# A nanobody against a plasmid stabilization protein

How do you grip a surface that is oily in one place and charged in the next? Our target, a plasmid stabilization protein from the Chryseobacterium group, poses that problem. Its site mixes aromatic rings, acidic and basic side chains, and exposed backbone, and any polar group that a binder buries there needs a partner to replace the water it loses.

Here is the target: MKIEVTERFRDKVKRQMQYIALDKPLAAKKLNQLIFRKIKNISNYPKINRKSIFFEDENIRDLIVKGYLIVYEILSDEDKIVVFGFYKWEEKL

And here is the starting nanobody: QVQLQESGGGLVQAGGSLRLSCAASRSLSSLNVMNWYRQPPGMQRELVATITTSGSTKYADSVKGRFTISRDRARNTVYLQMNSLKPEDTGVYYCNALTADREEYDSYDYWGQGTQVTVSS

Backbone model:
């Protein structure tokens, strides 16, 4: 299943990594690599992550990585996944 | 562009109640998640309550049983009913909306300016 990452998603991640890199450039690089490695792995088990809190649709999932929430849609008819939402996310209450 | 406006804050004695409102300047889609955060004096902002698109709610342990988040979809307004208030509940309360758009494949994060809640002992 093909992973498509939207331009706006990439821009949001880039801006956040640039912000972190002002003080911690190595941490920003490692976090960027982790985020995109986790995204790549979605294709192995598209429904392993929780249903999205944004939609009443089991084909939209939330991936949580190190205090960030990443929203993606599974488009089975097109054999692809679109990664589009990026938020700083509060860890467990 | 969406603007969030909190209201209903003020000074109240311990044991009292307040109801906060958060009005959105235009309709947020049915895909929005609404949050209340608070920032106690000299402390970090913390999540207090969440209401998801489906209407599911979640609360910080410190407010469970005392606070209730609810939403009026017709008015695009979210409420926080705060009962049995304690001095520890003092802080600036912020409304936050997280939106996702599956047609445009985008995400948005909106914040209000905050409303002060002061609970005197």
């Amino acid at each position: 299943m093909k992973i498509e990452v939207t331009e706006r998603f990439r821009d949001k991640v880039k801006r956040q990594m640039q912000y972190i890199a002002l003080d911690k450039p190595l941490a920003a690089k490692k976090l960027n690599q982790l985020i995109f490695r986790k995204i790549k792995n979605i294709s192995n088990y598209p429904k392993i992550n929780r249903k999205s809190i944004f939609f009443e649709d089991e084909n939209i999932r939330d991936l949580i990585v190190k205090g960030y929430l990443i929203v993606y849609e599974i488009l089975s008819d097109e054999d692809k996944i679109v990664v589009f939402g990026f938020y700083k996310w509060e860890e467990k209450l | 562009q969406v603007q969030l406006q909190e209201s209903g804050g003020g000074l109240v004695q311990a044991g009292g109640s307040l109801r906060l409102s958060c009005a959105a300047s235009r309709s947020l889609s049915s895909l929005n998640v609404m949050n209340w955060y608070r920032q106690p004096p000299g402390m970090q902002r913390e999540l207090v309550a969440t209401i998801t698109t489906s209407g599911s709610t979640k609360y910080a342990d410190s407010v469970k049983g005392r606070f209730t988040i609810s939403r009026d979809r017709a008015r695009n307004t979210v409420y926080l009913q705060m009962n049995s208030l304690k001095p520890e509940d003092t802080g600036v309360y912020y409304c936050n909306a997280l939106t996702a758009d599956r047609e445009e494949y985008d995400s948005y994060d909106y914040w209000g300016q905050g409303t002060q809640v002061t609970v005197s002992s």

We number each chain sequentially, without an antibody numbering scheme. Every structure and outcome here reflects a computer model's view of the interface, and none comes from the bench.

At the start, the binder's CDR1 and CDR2 meet a target loop around I53, F54 and F55, while CDR3 runs across the target's strands to the helical residues R8 and K12. Each round modifies the best design so far, the incumbent, and is judged against it. Replacements are always in the binder.

## The edge of CDR2

Adding S54->Y to the binder should make binding about the same. The serine rests against the target's E56. Tyrosine keeps that contact, reaches the target's F55 and hydrogen bonds to the backbone of both, but the binder's K58 lets go of the target's L93. Perhaps the gains and the loss cancel. We keep the serine.

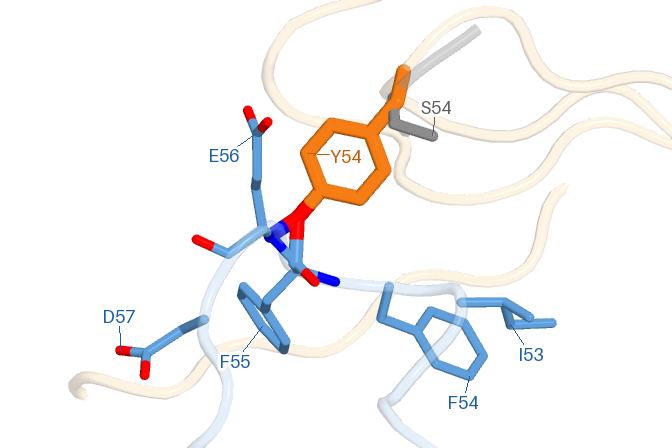
S54->Y beside the target's F55 and E56, with old side chains in gray, new ones in orange and target residues in blue, as in all the close-ups. Throughout, dashed lines are the polar contacts of just the one model drawn; a bond that most other predictions lack is treated as absent in the text.

## CDR3 and the target's strands

Taken as a pair, L98->F + R102->H appears to disfavor binding strongly in the model. The binder's L98 normally nestles among the target's F54, Y87 and W89, while its R102 lies against F55 and I60 and forms salt bridges with D57 and E73. The variant cannot be placed with confidence. Histidine is shorter than arginine and mostly uncharged, so it probably serves those acids poorly, but we cannot divide the blame. Neither replacement stays.

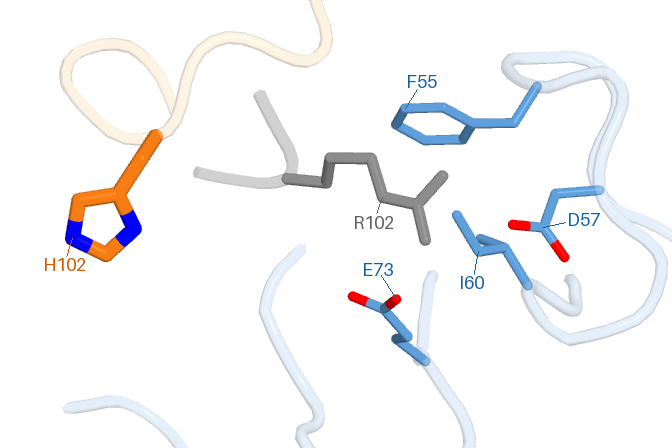
R102->H near the target's F55, D57, I60 and E73, with the variant laid onto the earlier design's pose.

The binder bearing Y105->N + D106->Q is predicted to stick to the target far worse than the incumbent. The tyrosine hydrogen bonds to the target's E73 and lies across V82 and F84; asparagine touches only T6. The aspartate pairs with the target's R8 and K12; neutral glutamine still leans on R8 but makes no salt bridge. Either loss could be costly, and we drop both replacements.

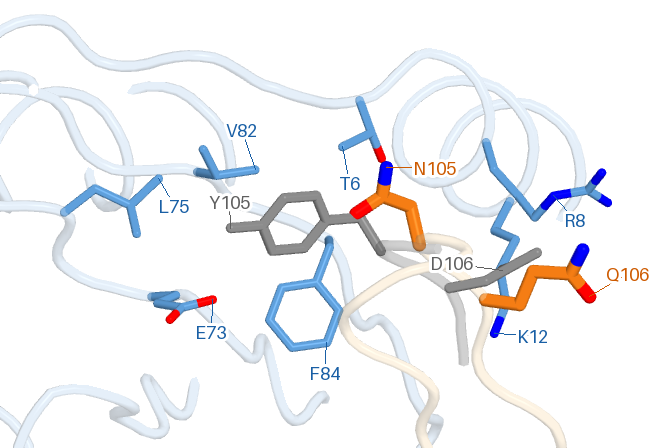
Y105->N + D106->Q among the target's T6, R8, K12, E73, V82 and F84.

With L98->P + Y108->R, predicted affinity for the target falls sharply. The binder's pose shifts, the leucine's aromatic contacts vanish, and so does the tyrosine's hydrogen bond to the target's R8. Neither new residue finds a lasting partner. Proline may distort CDR3, and arginine may be unwelcome near the basic helix, though this round cannot tell those ideas apart. The incumbent stands.

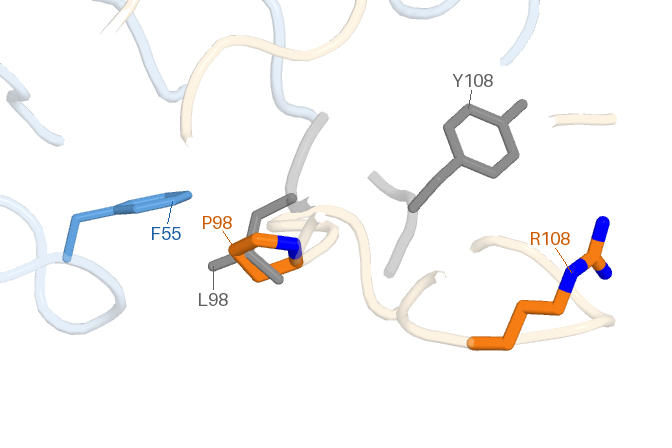
L98->P + Y108->R with the target's F55, the old binder laid onto the new pose.

If L98->I were made, binding would be expected to suffer badly. Isoleucine touches the same target residues as leucine, F54, Y87 and W89, yet farther along the loop the binder's S107 loses its hydrogen bond to the backbone of the target's F86. The contacts only partly explain so large a drop. Possibly a branch next to the backbone changes how CDR3 sits. Leucine remains.

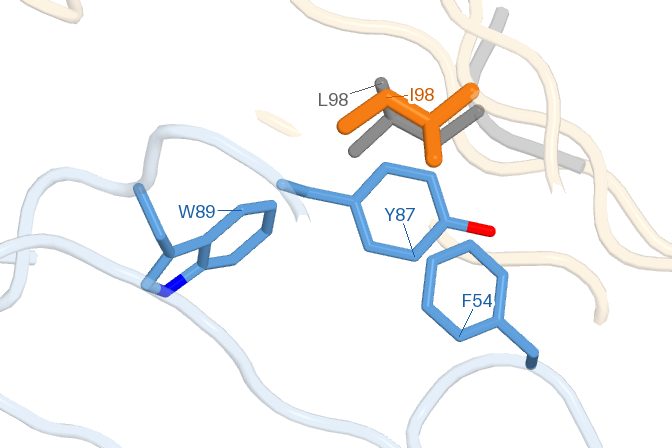
L98->I among the target's F54, Y87 and W89.

## The aromatic patch and its surroundings

Adding T53->F + Y105->A should make binding much weaker. In CDR2, phenylalanine keeps the main-chain hydrogen bond to the target's I53 and spreads from F54 onto F55, but gives up the threonine's hydrogen bond to the backbone of F54. In CDR3, alanine abandons the target's E73, V82 and F84 for T6. The binder's D106 also loses its salt bridge to K12, and its K58 leaves L93. Both variants lacking Y105 have fared badly, which casts suspicion on that loss without isolating it. We carry neither change forward.

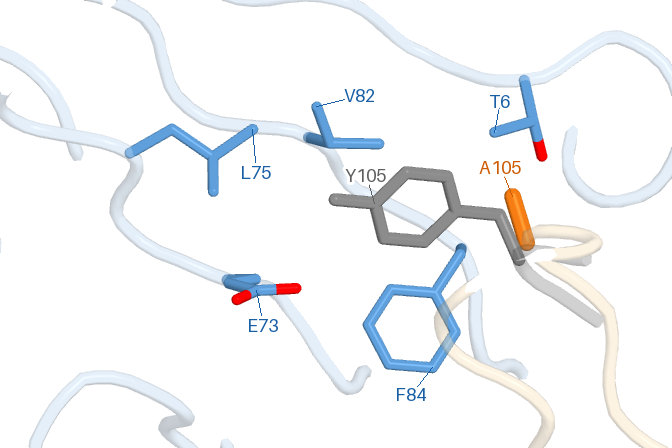
Y105->A with the target's T6, E73, V82 and F84.

Taken on its own, L98->F appears to disfavor binding in the prediction, though less severely than it does with R102->H. The ring keeps leucine's partners, the target's F54, Y87 and W89, and the binder's V33 and T50 now reach W89 too. So more contact need not mean a better fit; the ring may simply be the wrong shape. The comparison also suggests that losing R102 adds damage of its own. We stay with leucine.

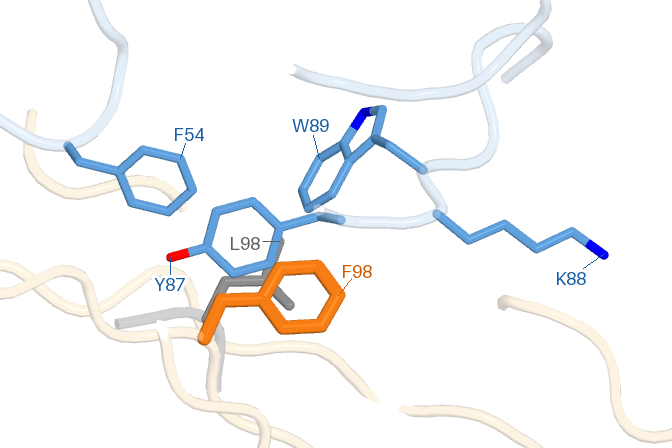
L98->F beside the target's F54, Y87 and W89.

The binder bearing T52->I is predicted to stick to the target better than the incumbent. This CDR2 position lies against the target's I53 both before and after. The threonine's hydroxyl makes no hydrogen bond to the target, so a larger, wholly nonpolar side chain is plausibly a better neighbor for that isoleucine. This design becomes the incumbent.

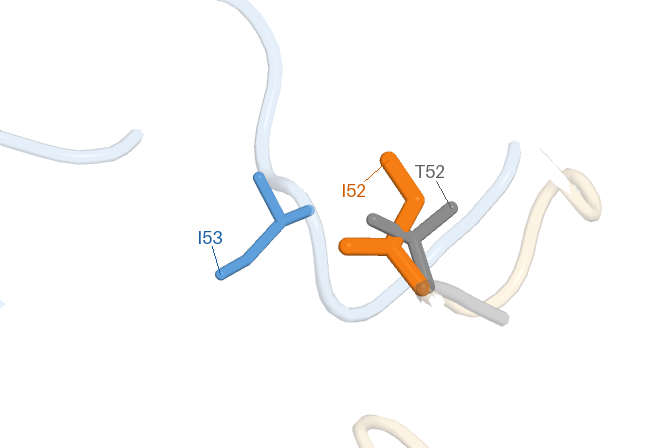
T52->I next to the target's I53.

## CDR3 between the helix and Y87

In the event of D106->P, modelled affinity drops steeply. The aspartate forms salt bridges with the target's R8 and K12, and with proline there the binder finds no reliable placement. Proline both removes the charge and constrains the backbone, so either could be responsible. The aspartate stays.

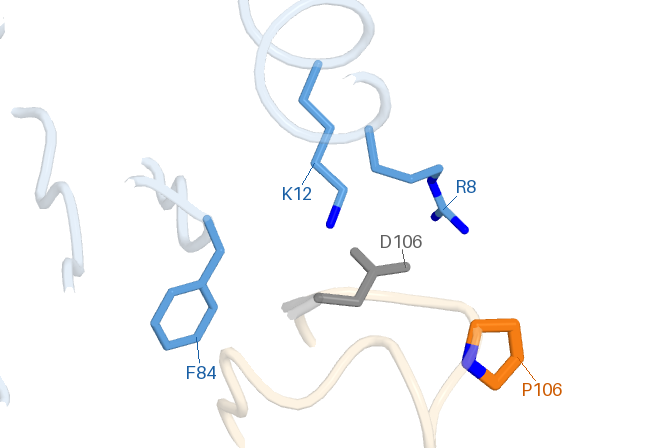
D106->P near the target's R8, K12 and F84, with the variant laid onto the earlier design's pose.

If S107->L were made, binding would probably be compromised, according to the model. Serine hydrogen bonds to the target's K12 and the backbone of F86, and sits against G85 and Y87. Leucine keeps the main-chain bond to K12 and touches F54, G85 and F86, but it has no hydroxyl to offer. The binder's D109 gains contact with the target's Y87, while its T99 loses a backbone hydrogen bond there. The added packing seems a poor trade for those bonds, and we keep serine.

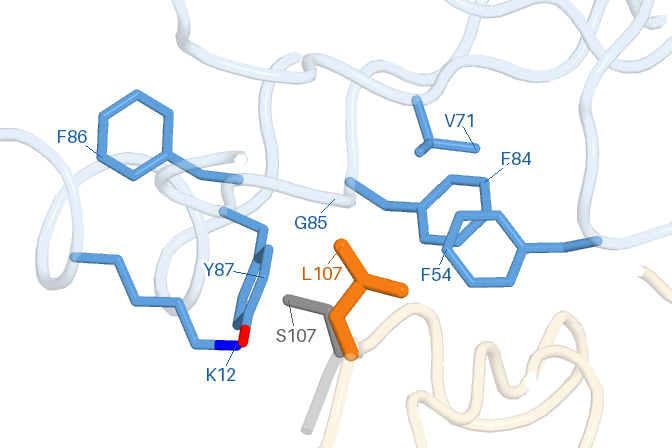
S107->L among the target's K12, F54, G85, F86 and Y87.

Adding T99->V should make predicted binding tighter. The position hydrogen bonds to the target's Y87 through its backbone, which valine does just as threonine does, and now the binder's neighboring A100 makes a backbone bond to Y87 as well. Swapping a hydroxyl for a methyl may help this stretch settle against the target. Valine joins I52 in the new incumbent.

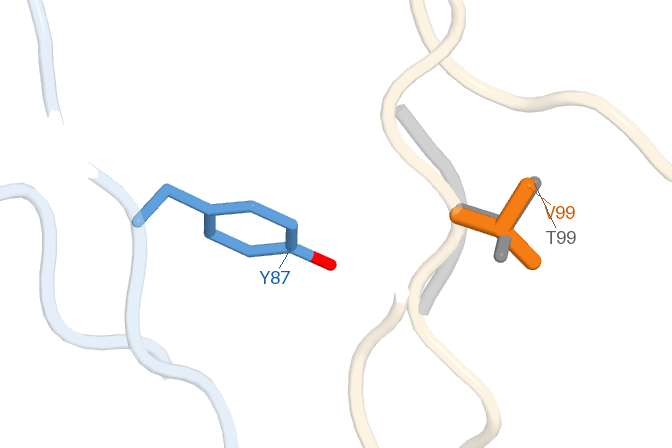
T99->V beside the target's Y87.

By itself, L98->Q appears to disfavor binding heavily in the computation. Where leucine sits among the target's F54, Y87 and W89, glutamine yields no trustworthy complex. A polar amide is likely a poor guest among those rings, and with isoleucine and phenylalanine also falling short, the position seems to select for shape as well as oiliness. Leucine is retained.

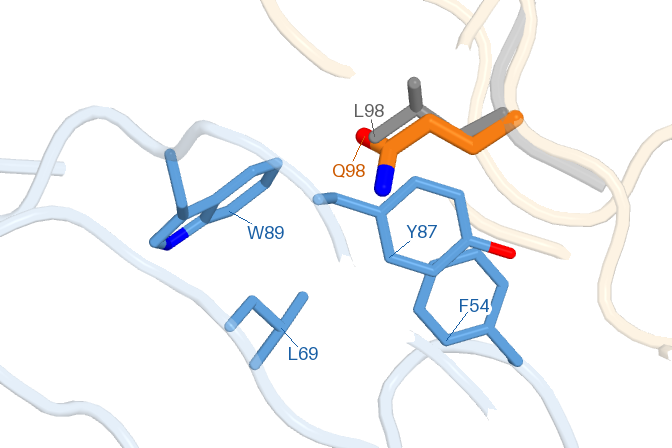
L98->Q near the target's F54, Y87 and W89, with the variant laid onto the earlier design's pose.

The binder bearing Y108->L is expected to stick about as well as the incumbent. By now the tyrosine no longer bonds to the target's R8 and only grazes Y87, as does leucine. The binder's Y105 picks up a contact with the target's T6, to no evident benefit. Position 108 looks peripheral, and we leave it as tyrosine.

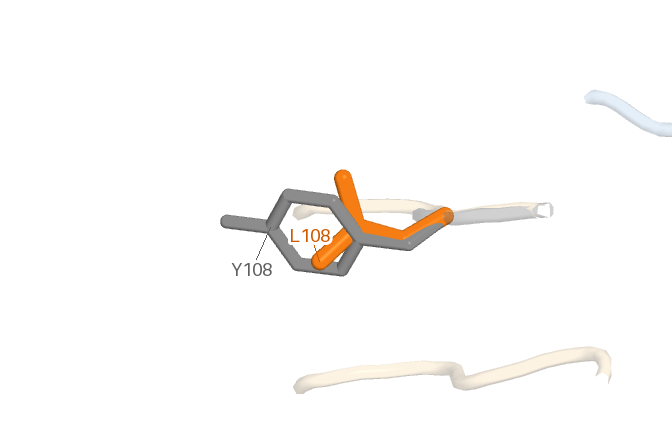
Y108->L, with no target residue close enough to be drawn.

## Around the target's F54 and F55

With L31->G + T53->A, affinity is predicted to increase. In the incumbent, CDR1's L31 has no persistent contact with the target, and glycine just brushes F54 and F55. In CDR2, alanine loses the threonine's side-chain hydrogen bonds to the backbone of the target's I53 and F54, but keeps the main-chain bond to I53 and touches both F54 and F55. The binder's N32 also gives up its packing and hydrogen bond with F54. Smaller residues may let the target's rings sit more comfortably, though we cannot credit either replacement alone. Both enter the incumbent.

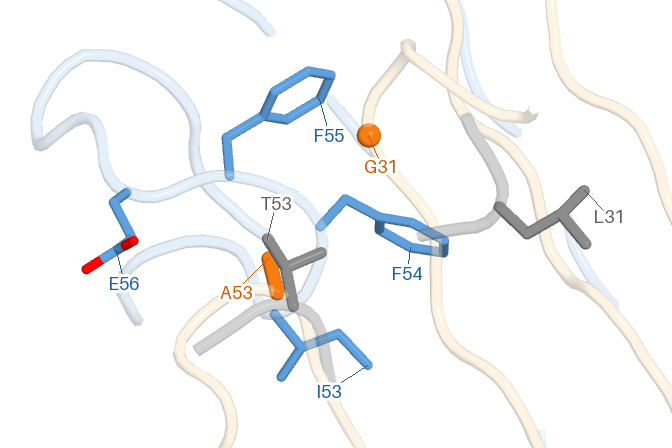
L31->G + T53->A around the target's I53, F54 and F55.

If S107->W were made, modelled binding would be severely compromised. Tryptophan lies on the target's G85, F86 and Y87, but all the serine's hydrogen bonds to K12 and F86 disappear, as does the bond from the binder's A100 to Y87. Leucine costs something here and tryptophan costs more, which suggests a tight space suited to a small polar residue. Serine stays.

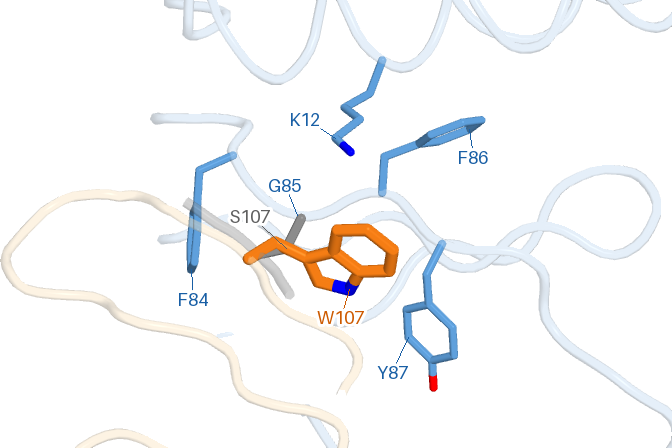
S107->W among the target's K12, G85, F86 and Y87.

Adding G31->E should make binding weaker. Glutamate presses on the target's F54 and F55, which glycine only skims, and the binder's A53 loses its contact with F55. A carboxylate gains no salt bridge here and may crowd the rings. We keep glycine.

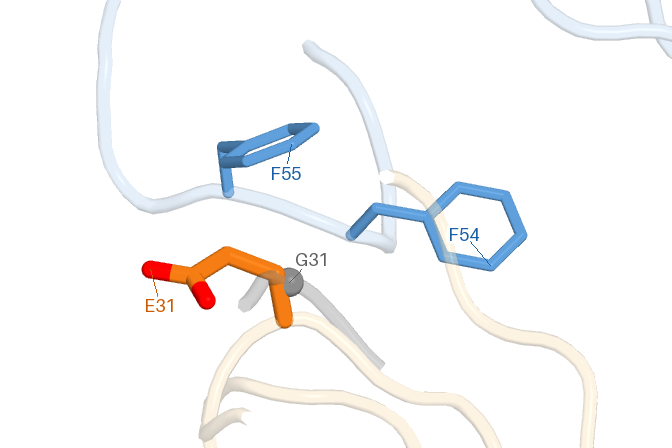
G31->E against the target's F54 and F55.

Taken together, G31->V + D106->I appears to disfavor binding strongly in the prediction. Valine makes no stable contact where glycine skims the target's rings. Isoleucine still touches the target's R8 but forfeits the salt bridges to R8 and K12. Elsewhere, the binder's N32 regains its contacts with F54, its A100 loses the bond to Y87, and its K58 comes near the target's like-charged R50. The missing acid is a likely culprit, since every variant without it does badly, but valine may contribute. Neither is adopted.

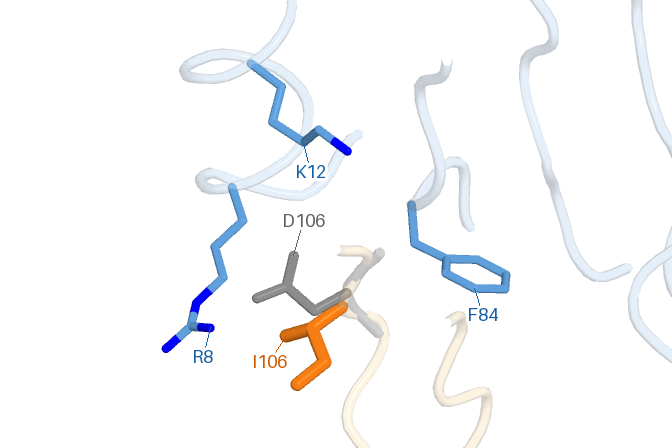
D106->I beside the target's R8, K12 and F84.

## The interface as a whole

The best design carries L31->G + T52->I + T53->A + T99->V. It is predicted to bind far better than the starting nanobody, with a confidently modelled interface.

Its sequence is: QVQLQESGGGLVQAGGSLRLSCAASRSLSSGNVMNWYRQPPGMQRELVATIIASGSTKYADSVKGRFTISRDRARNTVYLQMNSLKPEDTGVYYCNALVADREEYDSYDYWGQGTQVTVSS

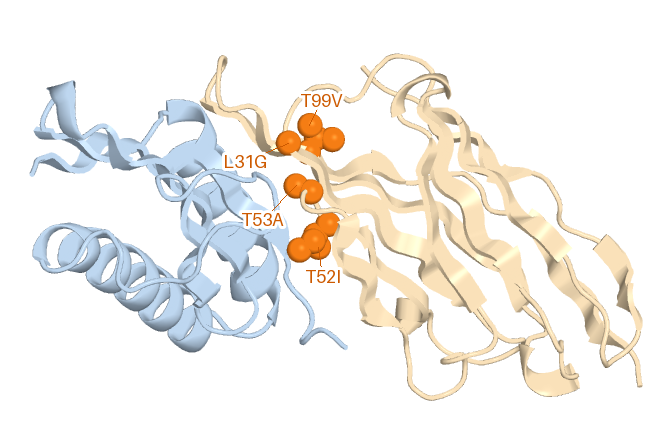
The whole final complex, with the target in pale blue, the binder in pale orange and side chains that differ from the start as orange spheres.

So what does this target want? The predictions favor keeping the core of CDR3: leucine at 98 among the target's F54, Y87 and W89, an acid at 106 for R8 and K12, and a small hydroxyl at 107 for K12 and the backbone of F86. They also support arginine at 102 for the target's D57 and E73, and tyrosine at 105 over E73, V82 and F84, although those two are only ever changed in pairs with other replacements.

Around that core, they favor isoleucine at 52 against the target's I53, valine at 99 with the backbone bonded to Y87, and small residues together at 31 and 53 beside F54 and F55. The binder's positions 54 and 108 tolerate a replacement without gaining from it. The predictions advise against reshaping position 98 or making it polar, removing the charge at 106, adding bulk at 107, and placing an acid at 31.